The target is the DUF4142 domain-containing protein from Methylocystis bryophila.

Target sequence: MKTSAAILTCLVFALPAYAGTSAMESSGVNSVLNLSPSSQDFVNEAAIADQFEIESGQLAQTKGDASDKTFAQHIITDHQKSYSQLKGIDPNAPNALDSSKRKMLDELARLSGSDFSKQFRRDQINAHKEAISLFRRYSEKGDNEQLKNFAAKALPELERHLQLADTLR

Starting nanobody, numbered sequentially along the chain: EVQLVESGGGLVQAGGSLRLFCAASGFTLSGQAVAWLRQAPGKRREWVALILFTDNTYYADSVKDRFTISRDNAKNTVSLQMNSLKPEDTAIYFCARISGRGFDLWGQGTQVTVSS

All structures and changes in binding described here were computed, not measured.

## Round 1: S99T

Under S99T, predicted binding to the target was essentially unaffected. Ser99, in the binder's CDR3, only grazed the target's Gln61 and Ile76, and threonine did the same, apparently finding little use for its extra methyl group. The starting design remained the running best.

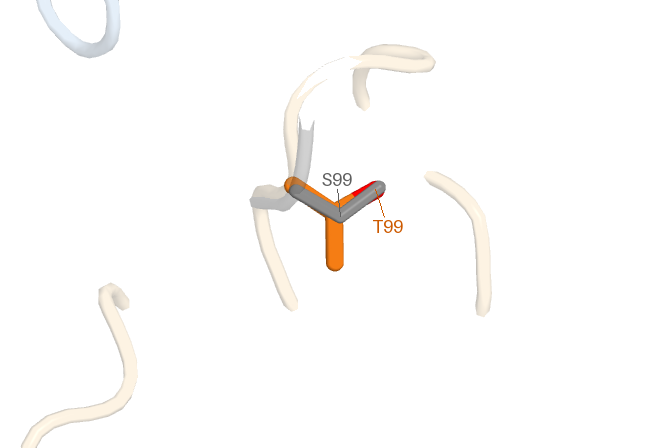
S99T with no target residue near enough to draw; throughout the close-ups, the old side chain is gray, the new one orange and target residues blue. Dashes in these pictures mark polar contacts in a single prediction; only those that persist from model to model count as bonds in the text.

## Round 2: I98W

The predicted effect of I98W was much weaker binding. Ile98 in CDR3 had rested against Gln58 and Gln61 on a target helix, but the tryptophan variant could not be placed reliably on the target. The large, rigid indole probably did not fit where the compact isoleucine had. Isoleucine stayed.

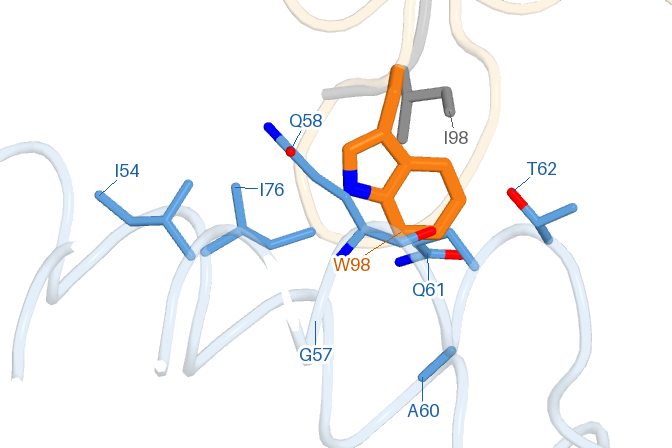
I98W laid onto the earlier design's pose, near target residues including Gln58, Gln61, Thr62 and Ile76.

## Round 3: S30E

The S30E variant gained predicted affinity. Neither serine nor glutamate at this CDR1 position touched the target consistently, so the contacts do not explain the gain. The replacement was carried forward in the new running best.

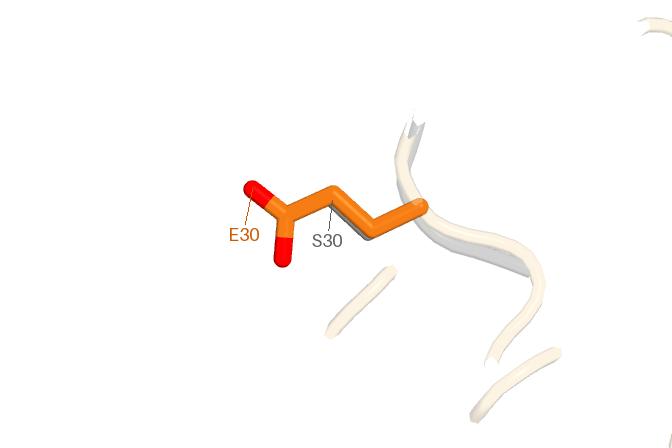
S30E, with no target residue near enough to draw.

## Round 4: S99R

Under S99R, modelled binding was far worse. The binder's Ser99 had only brushed the target's Gln61 and Ile76, yet arginine left the complex without a dependable arrangement. Since threonine was tolerated, arginine's length or charge may have disturbed CDR3. The replacement was dropped.

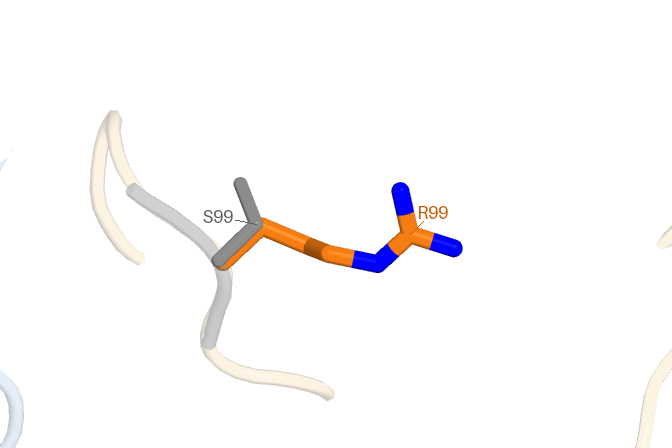
S99R, with no target residue within drawing range.

## Round 5: G102S

The expected effect of G102S was a sharp weakening of binding. Gly102 in CDR3 made only slight contact with the target's Gln61, and with serine no convincing binding mode emerged. Glycine permits tight spacing and backbone angles that other residues resist, and the loop may have depended on either. Glycine was retained.

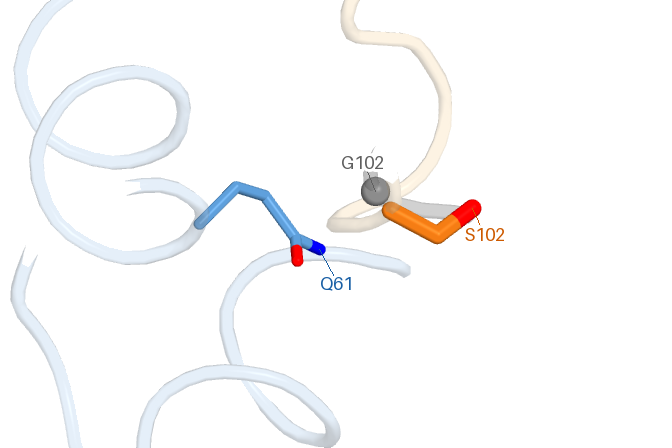
G102S laid onto the earlier design's pose, beside target Gln61.

## Round 6: L50F

The L50F variant lost much of its predicted affinity. Leu50, at the start of CDR2, had sat against the target's helical Thr62, whereas the phenylalanine variant had no well-defined placement. Both side chains are hydrophobic, which suggests that the ring's size or shape was the problem. The running best was unchanged.

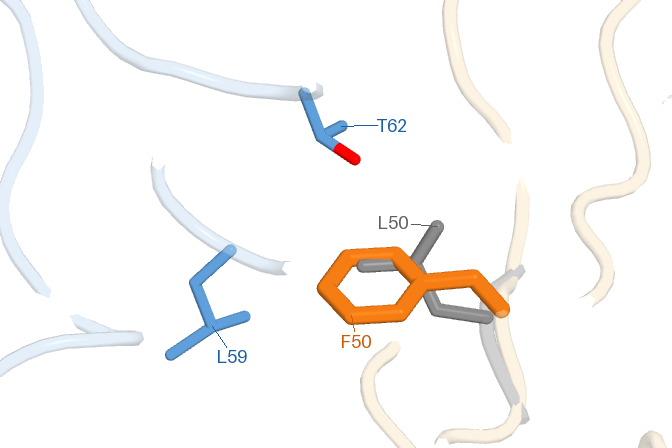
L50F laid onto the earlier design's pose, with target Leu59 and Thr62.

## Round 7: F53N

Under F53N, computed binding was better. Phe53 in CDR2 had lain against the target's Gln51, Ile54, Glu55 and Tyr83, with backbone hydrogen bonds to Glu55 and Gln58. Asparagine kept the packing and backbone bond with Glu55, gave up the rest, and formed a hydrogen bond to Gln51.

A small amide may have suited this partly polar patch better than a ring that covered more of it. F53N joined S30E in the running best.

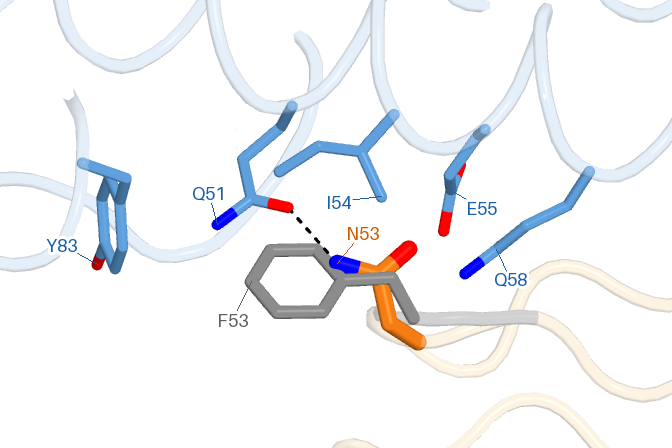
F53N among target Gln51, Ile54, Glu55, Gln58 and Tyr83.

## Round 8: Y58E

The predicted effect of Y58E was that binding became much weaker. The binder's Tyr58, in CDR2, had packed against the target's Leu59, Leu105, Asp106 and Ala109 and hydrogen-bonded to Asp106. With glutamate, the model found no trustworthy complex. Removing the ring from a largely hydrophobic patch and bringing a negative charge near Asp106 were both plausible costs. Tyrosine stayed.

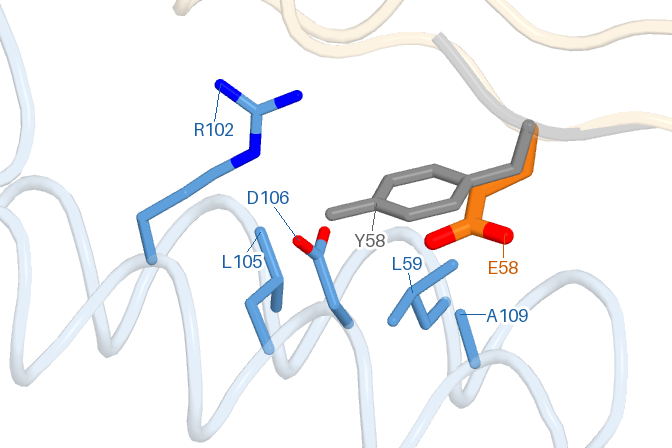
Y58E laid onto the earlier design's pose, with target Leu59, Arg102, Leu105, Asp106 and Ala109.

## Round 9: Y58W

The Y58W variant also lost a great deal of modelled affinity, and its position on the target was uncertain. Tryptophan is aromatic, but it is bulkier than tyrosine and lacks the hydroxyl suited to bonding with the target's Asp106. Together with round 8, this suggested that the site needed tyrosine's particular pairing of ring and polar tip. The replacement was discarded.

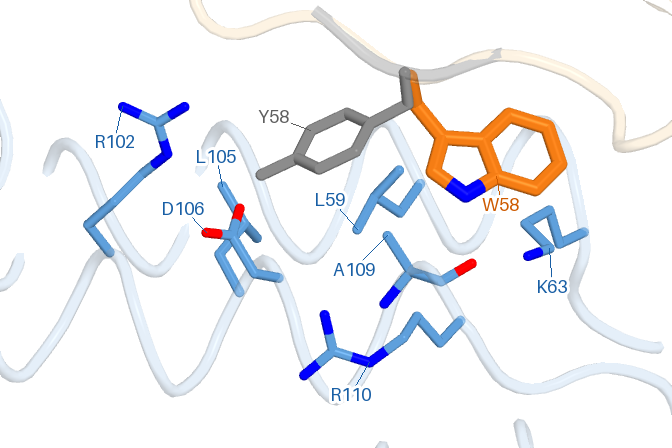
Y58W laid onto the earlier design's pose, near target residues including Leu59, Leu105, Asp106 and Ala109.

## Round 10: L50K

Under L50K, predicted binding was far worse. In place of the binder's Leu50 resting on the target's Thr62, there was no reliable complex to inspect. Lysine may have put a charge where water could not easily reach it. As phenylalanine had fared similarly, the position seemed to need both moderate size and nonpolar character, and leucine was kept.

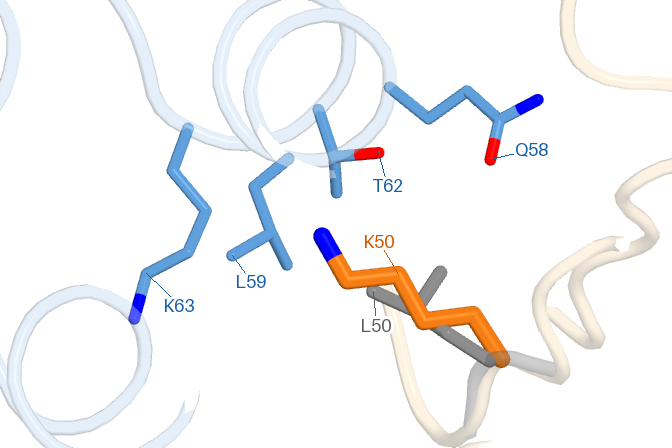
L50K laid onto the earlier design's pose, with target Gln58, Leu59, Thr62 and Lys63.

## Round 11: G100T

The computed effect of G100T was much weaker binding. Gly100 in CDR3 had made a backbone hydrogen bond to the target's Gln61, while threonine held no lasting contact. In CDR2, Asn53 also lost its backbone bond to the target's Glu55, and Asn56 lost its hydrogen bond and packing with the target's Arg102.

A branched side chain may have reshaped CDR3 enough to shift the neighboring loop's contacts too. Glycine remained.

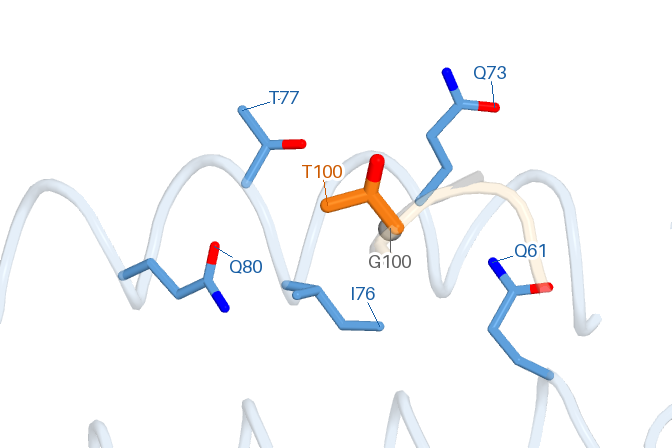
G100T near target Gln61, Gln73, Ile76, Thr77 and Gln80.

## Round 12: L52R

The L52R variant lost predicted affinity. Leu52 in CDR2 had nestled against the target's Glu55 and Leu59. Arginine might seem a natural partner for Glu55, but the binder took a different orientation, in which Arg52 merely grazed the target's Leu33. The original site apparently favored compact nonpolar packing over a possible salt bridge. Leucine stayed.

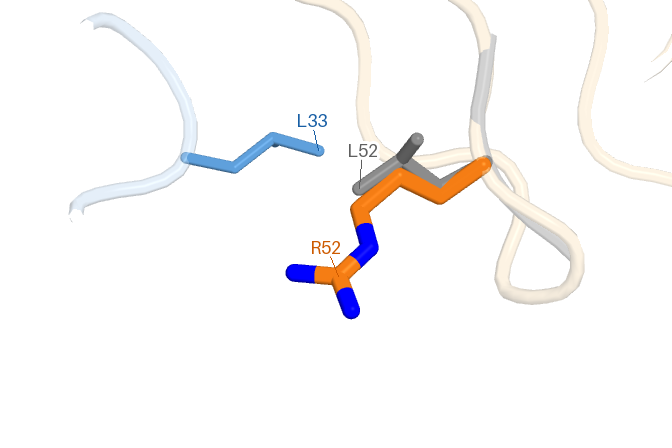
L52R with the old binder laid onto the new pose, beside target Leu33.

## Round 13: T54L

Under T54L, modelled binding was far better. Thr54 in CDR2 had touched the target's Gln51, Glu55 and Ala96, hydrogen-bonding to Glu55 through both side chain and backbone. Leucine gave up the side-chain bond, kept the other contacts, and extended its packing to Asn95 and Leu97 in a target loop. The binder's Asn53 also gained packing and a backbone bond with the target's Gln58.

Filling the space between helix and loop with a nonpolar side chain probably outweighed the lost hydrogen bond. The running best now carried S30E/F53N/T54L.

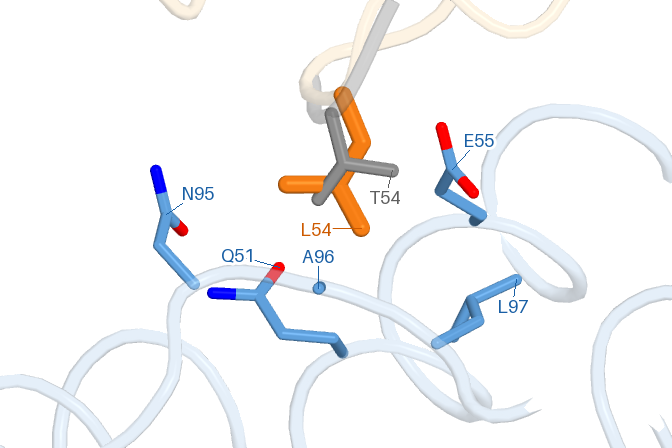
T54L with target Gln51, Glu55, Asn95, Ala96 and Leu97.

## Round 14: N56D

The expected effect of N56D was that binding weakened greatly. Asn56 in CDR2 had hydrogen-bonded to the target's Glu55 and Arg102 and packed against both, as well as Leu105. With aspartate the binder sat differently, and the residue had no consistent partner.

An amide can donate a hydrogen bond to glutamate while accepting one from arginine. Aspartate's carboxylate can only accept, and it probably repelled Glu55. Asparagine was retained.

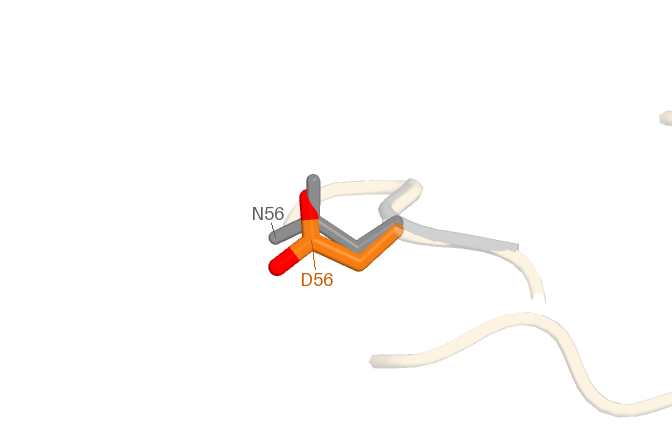
N56D with the old binder laid onto the new pose and no target residue near enough to draw.

## Round 15: L54D

The L54D variant lost much of its computed affinity. The binder's Leu54 had bridged the target's Gln51 and Glu55 and the loop from Asn95 to Leu97. With aspartate the binder shifted, and Asp54 only skimmed the target's Ala23. Neutral threonine had been workable here and leucine better, so a negative charge beside Glu55, with less nonpolar surface, was the likely cause. Leucine was kept.

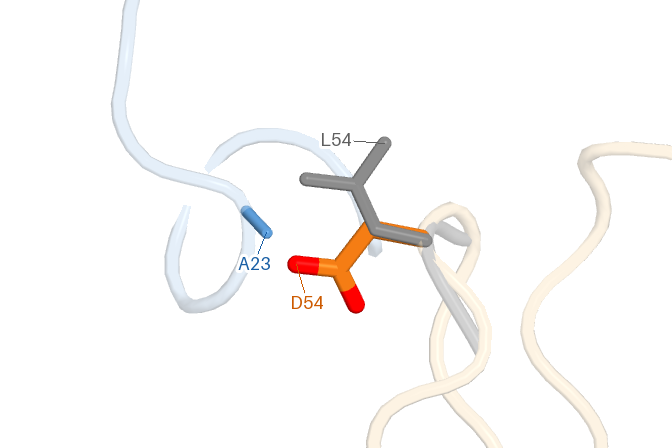
L54D with the old binder laid onto the new pose, beside target Ala23.

## Round 16: I98Y

Under I98Y, predicted binding was far worse. Tyrosine kept the contact that the binder's Ile98 had made with the target's Gln61, but traded Gln58 for Ile76. The binder's Leu50 and Phe103 picked up contacts with target Leu59 and Gln61, respectively. Meanwhile, its Leu52, Asn53 and Asn56 lost their packing on target Leu59, Gln58 and Leu105, in that order.

As with tryptophan, an aromatic ring seemed too bulky here, this time apparently unseating CDR2. The replacement was not kept.

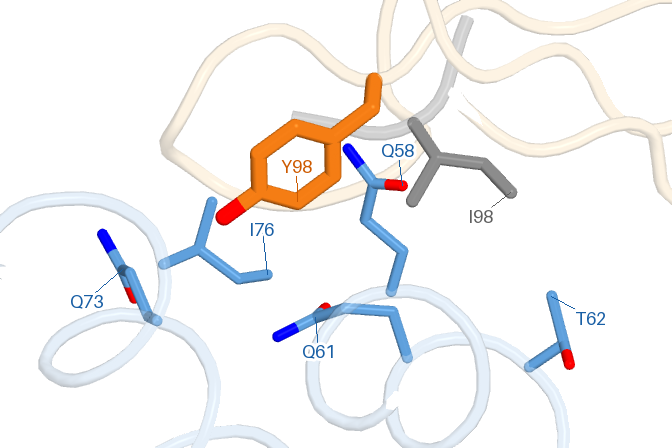
I98Y with target Gln58, Gln61, Thr62, Gln73 and Ile76.

## The final design and the target's preferences

The best design overall was S30E/F53N/T54L, predicted to bind far better than the starting nanobody, with a confidently modelled interface.

Final sequence: EVQLVESGGGLVQAGGSLRLFCAASGFTLEGQAVAWLRQAPGKRREWVALILNLDNTYYADSVKDRFTISRDNAKNTVSLQMNSLKPEDTAIYFCARISGRGFDLWGQGTQVTVSS

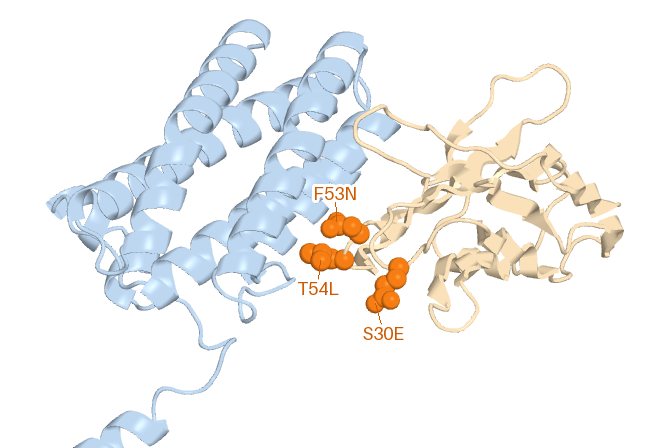
The whole final complex, with the target pale blue, the binder pale orange and side chains that differ from the start as orange spheres.

CDR2 carried most of the modelled interface. The predictions favored leucine at binder positions 50, 52 and 54, packing respectively on target Thr62, on Glu55 and Leu59, and between Glu55 and the loop around Ala96. They favored neutral amides at binder positions 53 and 56, bonding to target Gln51 and to Glu55 and Arg102. At binder position 58 they favored tyrosine, which covered the target's Leu59, Leu105 and Ala109 while bonding to Asp106.

In CDR3, the predictions favored isoleucine at 98 against target Gln58 and Gln61, a small residue at 99, and glycine at 100 and 102. Glutamate at binder position 30 helped for no visible reason. The binder's Ala33 touched target Gln58, and its Trp47 and Phe103 touched Thr62, but these were never varied.

The replacements to avoid, according to the predictions, were larger rings at binder positions 50, 58 and 98, added side chains at the CDR3 glycines 100 and 102, positive charges at 50, 52 and 99, and negative charges at 54, 56 and 58, close to the target's Glu55 and Asp106.